The target was the UPF0029 domain-containing protein from Phytophthora kernoviae.

Target sequence: MAIIRRSGVKLGPGGLIRAYGAAAQEVLEQAEIIDKVPTQFLRVRTSFSYVDVVKRACEHFTAEFVSQEFTQDATFTLSVPVHNTTQFVDFVKTKSSGRVEVEEL

Starting nanobody, numbered sequentially along the chain: QVQLVESGGGLVRTGGSLRLSCAASGSTFGILLMKWYRQAPGLQREWIATIQNNGRIRYASSVEGRFTGSRENEETVYLYLNNLEPEDTAVYYCEVILLQGGRSYWGQGTQVTVSS

Structure prediction before any mutation:
């Protein structure tokens, strides 16, 4: 089942809104419903040395950060298009020599 | 702390249907997804379905076409069990995975028994 929704930009806090309200309001009124691409969640764990690898992979494969946790290492929960998941995993594994851990949720 | 309550199990004849529910309460961290599993006596726990917070649902091949998941709201999901057969007899469990930290919580399960 496909869900159709328009692309929209949510406006931030009030002060900035007043400065840009007319233009931002016009953009939101023209927003269209975006068709939903099937996605799945991955959990990615890595040392801080490979965080940039993960960020580049997200840009490359249209993955979105859902949450981030930084303790002694970095843990990311990502939403990844199903059709990009294999390529995402291959990219991070290759660029990190296997040091980035990926778990499908 | 999060608590999960599964309900809706019971005794049903072959070919019958049930609706299971899983309600999470006490979460302050938001829910990433909720999963259904089942475990028959003497067998390993089997994944059945995953219901993502955006409404996307995935099913194990063993139940696809017979079981349908749905999401009532952020904290409550259903699993509709149709065309039940004796091999579907199991304790059905819900797992919730939270947005932050990826923490996982499990309910105590609800028994489904399918008689011939």
């Amino acid at each position: 089942m496909a869900i159709i929704r328009r692309s929209g930009v949510k406006l931030g806090p009030g002060g900035l809104i007043r400065a840009y309200g007319a233009a931002a309001q016009e953009v939101l009124e023209q927003a269209e419903i975006i068709d939903k691409v099937p996605t799945q969640f991955l959990r990615v764990r890595t040392s801080f040395s490979y965080v940039d690898v993960v960020k580049r992979a997200c840009e490359h494969f249209t993955a979105e950060f859902v949450s981030q946790e930084f303790t002694q290492d970095a843990t990311f929960t990502l939403s990844v298009p199903v059709h990009n998941t294999t390529q995402f995993v291959d990219f991070v594994k290759t660029k990190s020599s296997g040091r980035v851990e990926v778990e499908e949720l | 702390q999060v608590q999960l309550v599964e309900s809706g199990g019971g005794l049903v004849r072959t070919g019958g249907s049930l609706r299971l529910s899983c309600a999470a309460s006490g979460s302050t961290f938001g829910i990433l997804l909720m999963k259904w599993y089942r475990q028959a006596p003497g067998l390993q726990r089997e994944w059945i379905a995953t219901i993502q917070n955006n409404g996307r649902i995935r099913y194990a091949s063993s139940v696809e076409g017979r079981f349908t998941g749905s999401r009532e709201n952020e904290e409550t999901v259903y699993l509709y069990l149709n065309n039940l057969e004796p091999e579907d007899t199991a304790v059905y469990y819900c797992e919730v995975i939270l947005l932050q930290g990826g923490r996982s919580y499990w309910g105590q399960g609800t028994q489904v028994t399918v008689s011939s």

All complexes described here were modeled, and the binding outcomes are predictions drawn from them rather than measurements.

The first candidate combined L32Y in CDR1, N54R in CDR2 and G101P in CDR3. The starting design had no reliable placement on the target, so the old residues had no known partners. After these replacements, the binder was predicted to hold on to the target more loosely than the starting design did. Its placement stayed uncertain, leaving no contacts to explain the loss, and it was dropped.

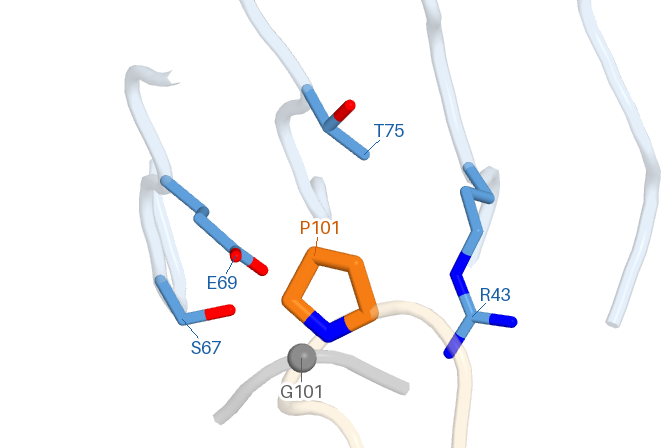
G101P near target Arg43, Ser67, Glu69 and Thr75, with the old side chain in gray, the new one in orange and target residues in blue. These views use one predicted model apiece and draw its polar contacts as dashes; the text follows the consensus of the predictions, so the two can differ.

The next candidate paired L32Y with Q52T and R56H in CDR2, again at positions with no assignable contacts. All told, this variant was predicted to bind more weakly. The model still could not place it, so no single replacement could be blamed. The starting design was retained.

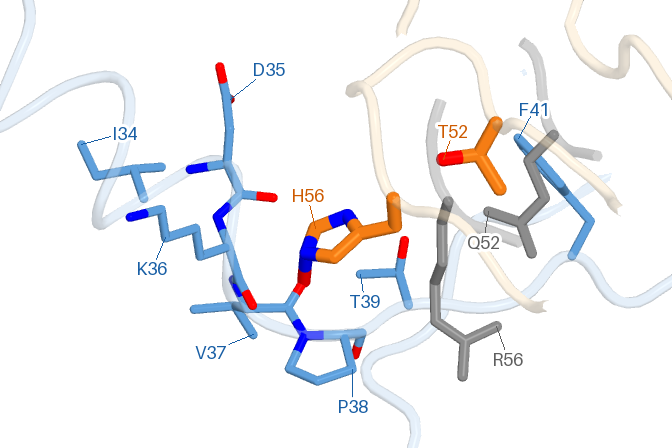
R56H and Q52T beside the target stretch from Ile34 to Thr39, and Phe41.

R56H was then tried alone, exchanging a long, positive side chain with no known partner for a shorter, mostly neutral ring. Its predicted effect on binding was roughly neutral. His56 made no lasting contact and was not kept. The previous loss therefore probably involved L32Y or Q52T.

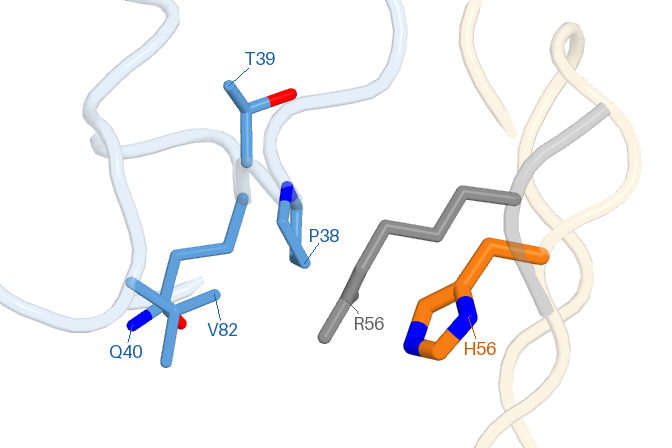
R56H with target Pro38, Thr39, Gln40 and Val82.

L32Y was next combined with L99N in CDR3, replacing two leucines whose contacts were unknown. The pair appeared to leave predicted affinity lower, and was discarded. No dependable pose emerged. Every candidate with Tyr32 had lost ground, although tyrosine was never tested there alone.

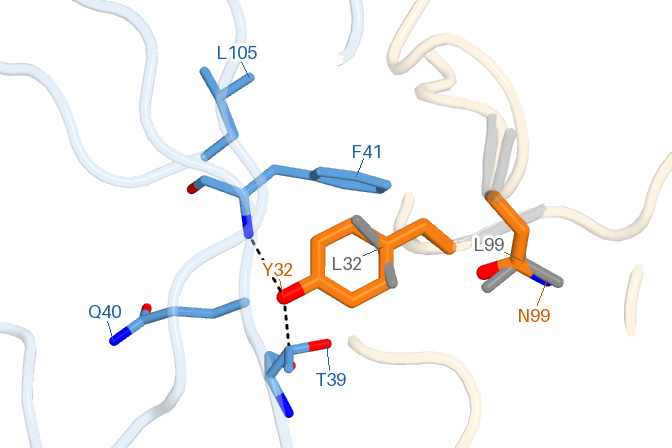
L32Y and L99N with target Thr39, Gln40, Phe41 and Leu105, the old binder overlaid on the new pose.

Another candidate carried L33Y in CDR1 and R58L in CDR2, where neither old residue had a defined partner. Relative to the starting design, its predicted affinity was lowered. It added aromatic bulk and removed a positive charge, but without a settled pose neither could be tied to the result. It was not kept.

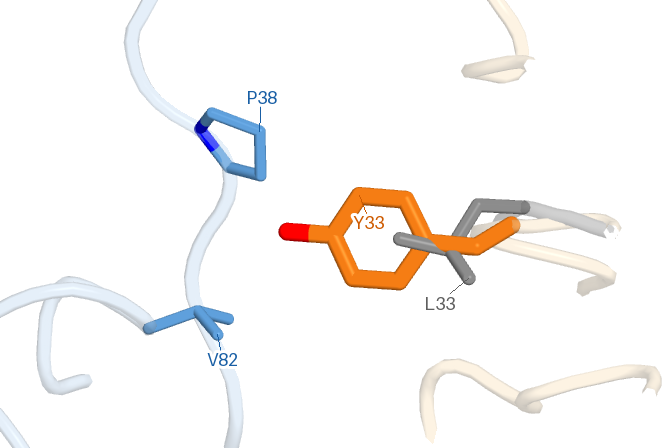
L33Y with target Pro38 and Val82, the old binder overlaid on the new pose.

N54D in CDR2 was tried with L99P in CDR3, both old residues still lacking assignable contacts. Against the target, these made for a better binder in the prediction, and now a credible pose appeared. The binder's Asp54 grazed target Thr39, and the backbone of Pro99 hydrogen-bonded to Ser67 on a target strand. Proline may have restricted CDR3 to a useful shape, though its share could not be separated from that of Asp54. This became the best design so far.

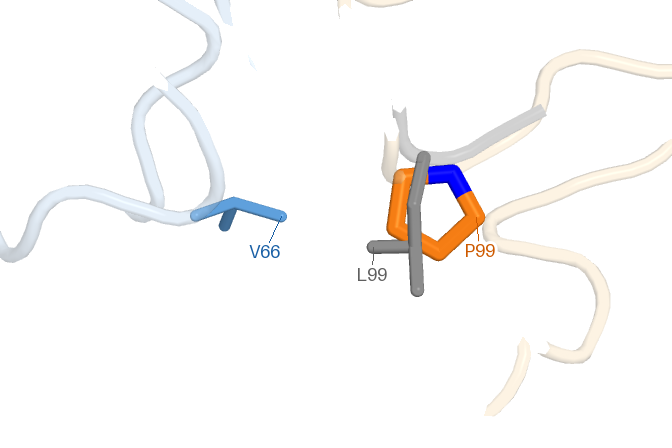
L99P beside target Val66.

Q52S and R103Y followed. The binder's Gln52 had hydrogen-bonded to the backbone of target Thr39 and rested against Phe41, while Arg103 in CDR3 had formed a salt bridge with target Glu69. After these replacements, the binder was predicted to hold on more loosely than the best design so far. The pose became uncertain again. Serine probably lacked the reach of glutamine, and tyrosine could not supply the charge of arginine. Both were rejected.

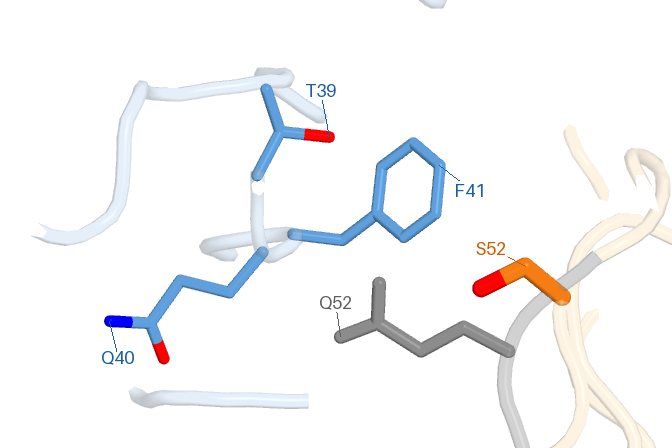
Q52S with target Thr39, Gln40 and Phe41.

F29S changed a CDR1 phenylalanine that had no persistent contact with the target. All told, this variant was predicted to bind more strongly, and it became the best design so far. Ser29 made no contact either, but other binder residues shifted. Asn53 settled against target Phe41, Gln100 met Glu69, and the Pro99 backbone bonded to Thr77. Meanwhile, Ile97 left target Leu105, and Gly101 and Gly102 lost backbone bonds to Ser67 and Thr77, respectively. The benefit was presumably indirect, perhaps through loop shape.

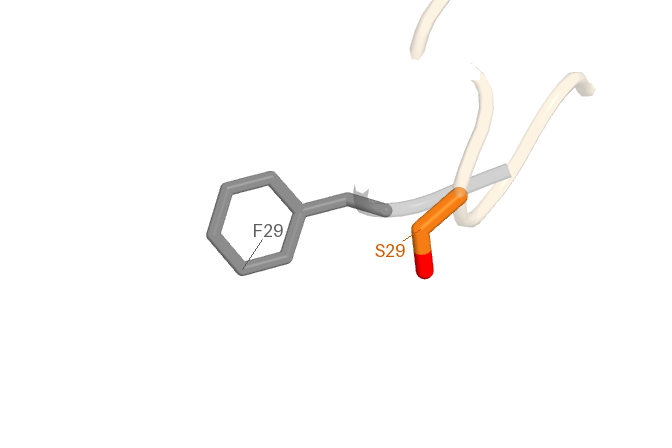
F29S, with no target residue near enough to be drawn.

The next candidate brought together T50S, P99A and Q100N. Thr50 in CDR2 had made no regular contact, the Pro99 backbone had bonded to target Ser67 and Thr77, and Gln100 had lain against Glu69. The predicted effect on binding was favorable, and all three were carried forward. Ser50 hydrogen-bonded to the backbone of Leu105, the last residue of the target chain, and the binder's Lys35 and Ile97 packed against that leucine. Ala99 only brushed Val66 and Ser67, Asn100 had no steady partner, and the Gly102 backbone now bonded to Ser67. Binder Asn53 lost its packing with Phe41, and Gly101 its bond to Glu69. A closer fit around Leu105 may have outweighed these losses.

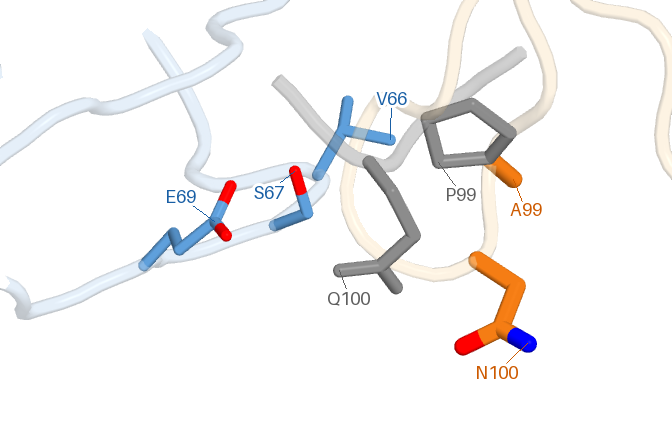
P99A and Q100N with target Val66, Ser67 and Glu69.

K35Y and S50G altered that same region. Lys35 in CDR1 had formed a salt bridge with target Glu103 and leaned on Leu105, whose backbone Ser50 had bonded. The pair seemed to leave predicted affinity lower. The binder adopted a different pose, with Tyr35 hydrogen-bonding to target Asp90 and lying against it, Lys93 and Thr94, while Gly50 had no stable contact. Losing both the charge and the hydroxyl probably loosened the original site. Neither was kept.

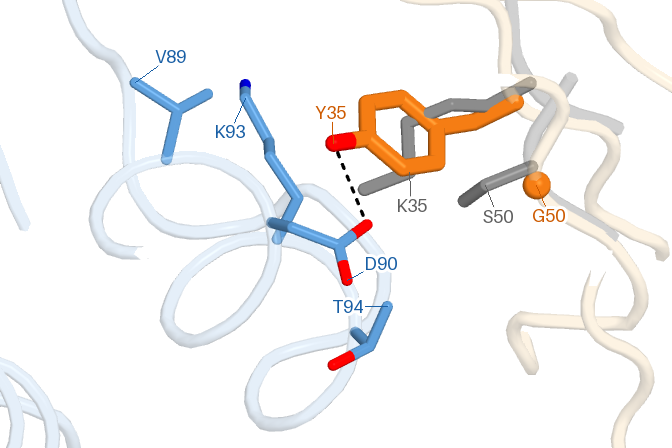
K35Y and S50G with target Val89, Asp90, Lys93 and Thr94, the old binder overlaid on the new pose.

R56P was tested with G102L. The binder's Arg56 had only skimmed target Thr39 and Val82, whereas the Gly102 backbone had bonded to Arg43 and Ser67. Relative to the best design so far, predicted affinity was lowered. Pro56 packed against target Pro38, Leu102 packed against Glu69 and Thr75, and the Ala99 backbone bonded to Ser67. The new packing may not have repaid the bonds lost at position 102, or proline may have strained CDR2. The candidate was set aside.

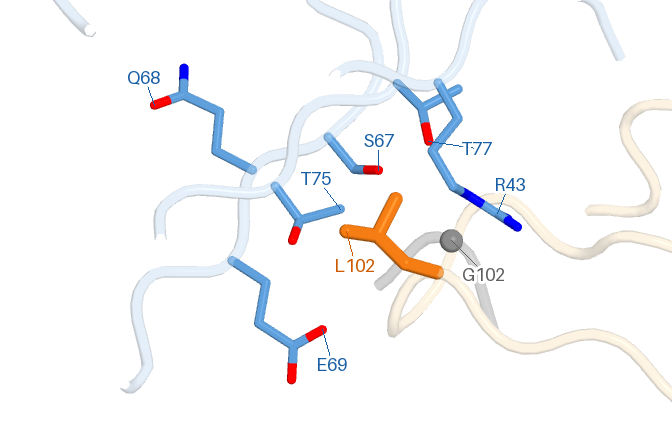
G102L with target Arg43, Ser67, Gln68, Glu69, Thr75 and Thr77.

R58T and G101N came next. The binder's Arg58 had formed a salt bridge with target Glu104 and a hydrogen bond to the Leu105 backbone, while Gly101 had lightly touched Ser67 and Glu69. Against the target, these made for a far worse binder in the prediction, and were rejected. Thr58 lost those contacts, and Asn101 touched as lightly as glycine had. Binder Arg103 gained a salt bridge with Glu69 and Ser104 a hydrogen bond to Arg43, but Ser50 lost its bond to Leu105 and Gly102 its bond to Ser67. Removing the long, positive arginine from the target's acidic end was the likelier cause.

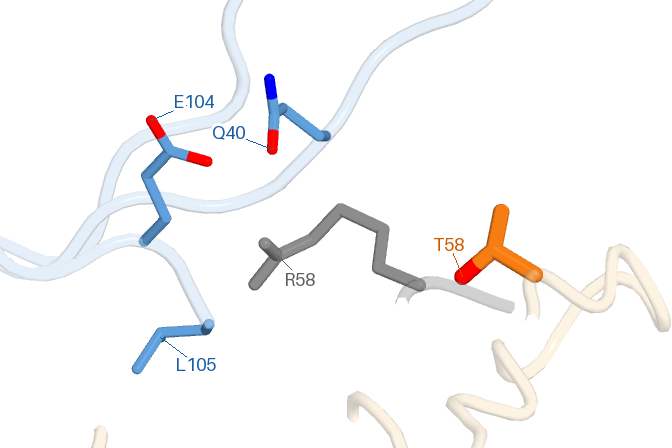
R58T with target Gln40, Glu104 and Leu105.

G101N was then paired with A99L. Ala99 had made glancing contact with target Val66 and Ser67, and Gly101 with Ser67 and Glu69. After these replacements, the binder was predicted to hold on more loosely. Both new residues stayed just as peripheral. The binder's Arg103 and Ser104 again engaged Glu69 and Arg43, and Arg58 bonded to Gln40, but Leu32 came away from target Val66. The larger leucine at 99 may have disturbed that packing. The pair was dropped.

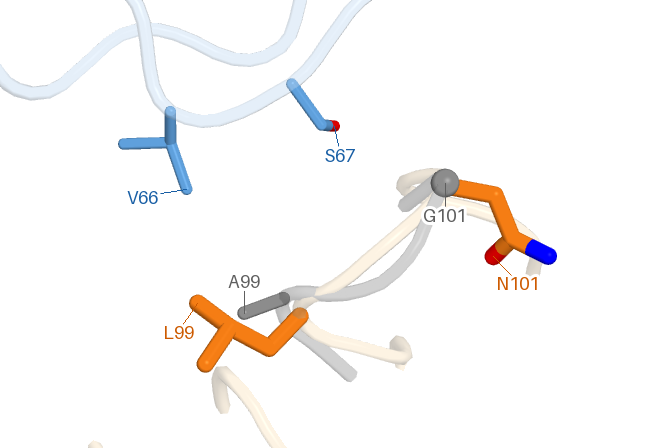
A99L and G101N with target Val66 and Ser67.

G102P was tried alone, replacing the glycine whose backbone had bonded to target Arg43 and Ser67. All told, this variant was predicted to bind more weakly, and it was not kept. Pro102 made no lasting contact. The backbones of binder Leu98 and Ala99 took over Arg43 and Ser67, and Asn53 met Phe41, but Lys35 and Ser50 both let go of Leu105. With Gly101 beside it, proline apparently shifted the loop at a cost elsewhere in the interface.

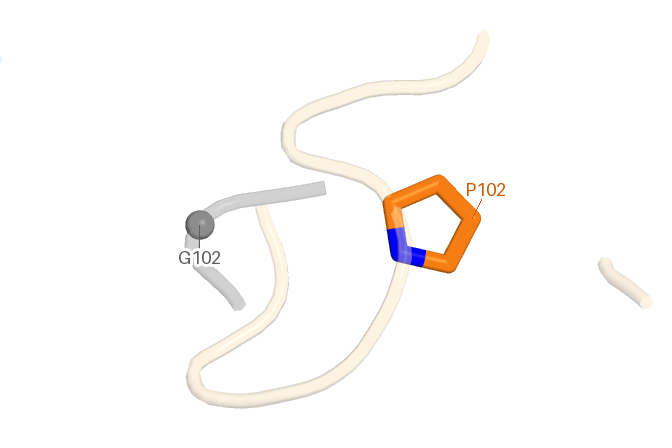
G102P, the old binder overlaid on the new pose, with no target residue close enough to be drawn.

G101N and G102P were then combined, replacing the glycine that skimmed target Ser67 and Glu69 and the one that bonded to Arg43 and Ser67. The predicted effect on binding was favorable, and this became the best design so far. The Asn101 backbone bonded to Ser67, while Pro102 kept a backbone bond to Arg43 and nestled against Gln68, Glu69 and Thr75. Binder Arg103 paired with Glu69 and Ser104 bonded to Arg43, as in the other candidates with Asn101. Since proline alone had fared worse, Asn101 probably supported a loop shape in which the ring could lie against the target strands.

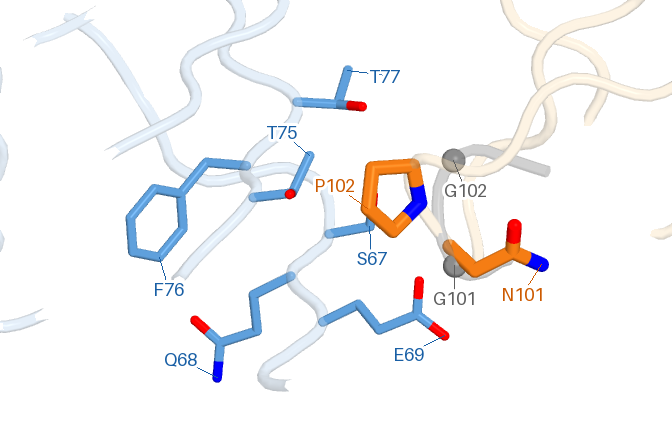
G102P and G101N with target Ser67, Gln68, Glu69, Thr75, Phe76 and Thr77.

E95F and R103H replaced two charged CDR3 residues. Glu95 had formed a salt bridge with target Arg43, and Arg103 had both lain along and paired with Glu69. Together they appeared to leave predicted affinity lower. Phe95 merely grazed target Leu105, and His103 kept only a hydrogen bond to Glu69. Binder Arg56 gained a bond to the Thr39 backbone, but Lys35 and Arg58 lost their salt bridges to Glu103 and Glu104. Weaker charge pairing was the likely explanation, and both replacements were discarded.

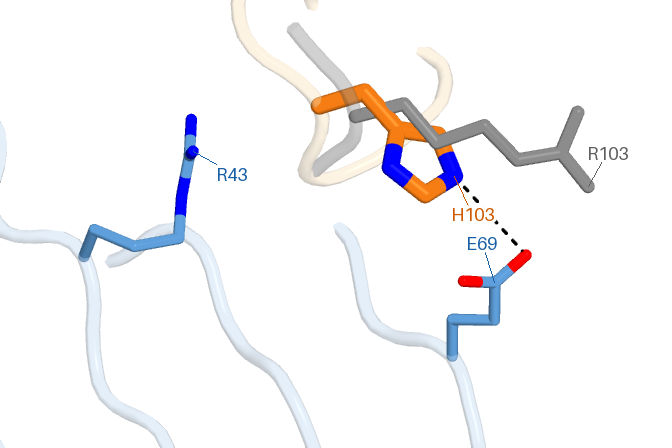
R103H with target Arg43 and Glu69.

Another candidate carried D54E and E95K. The binder's Asp54 had been in slight contact with target Thr39, and Glu95 had paired with Arg43. Relative to the best design so far, predicted affinity was sharply lowered, and the candidate was rejected. Neither new residue held a contact. The Leu98 and Ala99 backbones bonded to target Arg43 and Ser67, but Leu32 left Val66, and Lys35 lost both Glu103 and Leu105. Lys95 was plausibly repelled by target Arg43 and the binder's own Lys35, although a contribution from Glu54 could not be excluded.

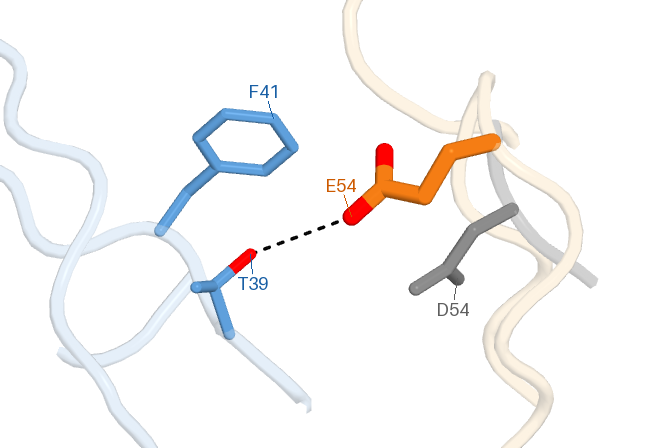
D54E with target Thr39 and Phe41.

N53S and R56Y changed the CDR2 rim, where Asn53 had brushed target Phe41 and Arg56 had brushed Thr39, Gln40 and Val82. Against the target, these made for a far worse binder in the prediction, and were not kept. Ser53 lost contact, while Tyr56 pressed against target Pro38 and Val82. Binder Arg58 and Ala99 gained bonds to Gln40 and Ser67, but Pro102 came off Gln68 and Thr75, and Arg103 lost its salt bridge with Glu69. The bulky ring may have tilted the binder, though the contacts did not clearly explain so large a loss.

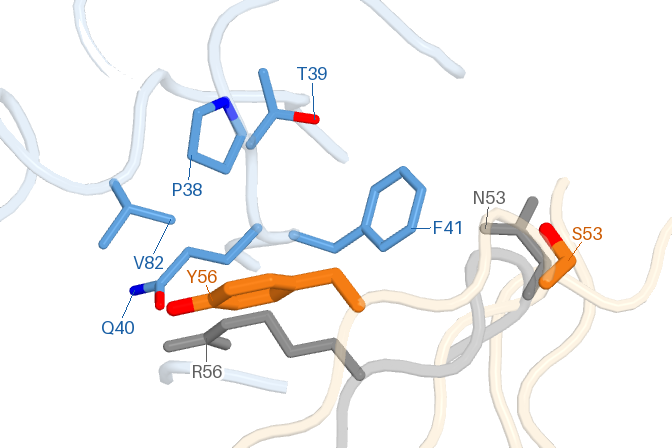
R56Y and N53S with target Pro38, Thr39, Gln40, Phe41 and Val82.

The best design overall was the one completed by G101N and G102P, which also carried F29S, T50S, N54D, L99A and Q100N relative to the start. It was predicted to bind far better than the starting design, with a confidently modeled interface.

Final sequence: QVQLVESGGGLVRTGGSLRLSCAASGSTSGILLMKWYRQAPGLQREWIASIQNDGRIRYASSVEGRFTGSRENEETVYLYLNNLEPEDTAVYYCEVILANNPRSYWGQGTQVTVSS

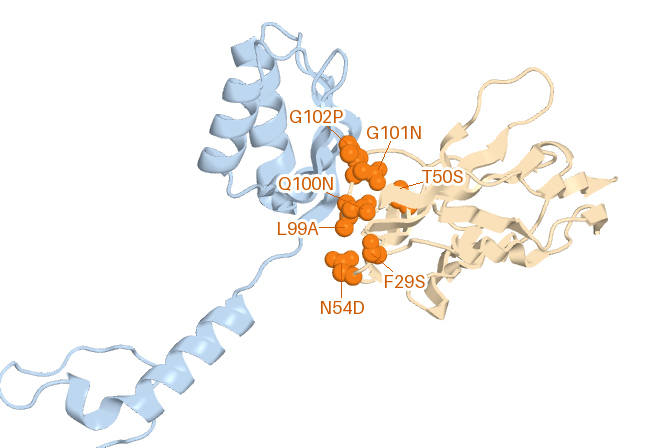
The final complex, with the target in pale blue, the binder in pale orange and side chains that differ from the start as orange spheres.

The predictions favored a binder that covered the target's strands and chain end with matched charges: Lys35 for target Glu103, Arg58 for Glu104 and the Leu105 backbone, Glu95 for Arg43, and Arg103 for Glu69. Aliphatic side chains supplied the packing, with binder Leu32 against Phe41 and Val66, and Leu33 and Ile97 against Leu105. Position 52 suited a polar side chain long enough to reach the Thr39 backbone and lie along Gln40 and Phe41. In CDR3, the models favored Asn101 and Pro102 together, with backbone bonds to target Ser67 and Arg43, supported by Ser104 bonding to Arg43. Small residues at 29, 50 and 99 accompanied gains, though only Ser29 was tested alone.

The predictions disfavored candidates that removed or reversed the paired charges, shortened Gln52, or placed proline at 102 without Asn101. Tyrosine at 32, 33, 35, 56 or 103 appeared only in poorer candidates, always alongside other replacements. New packing at the rim did not improve predicted binding when it came with the loss of established salt bridges or backbone bonds.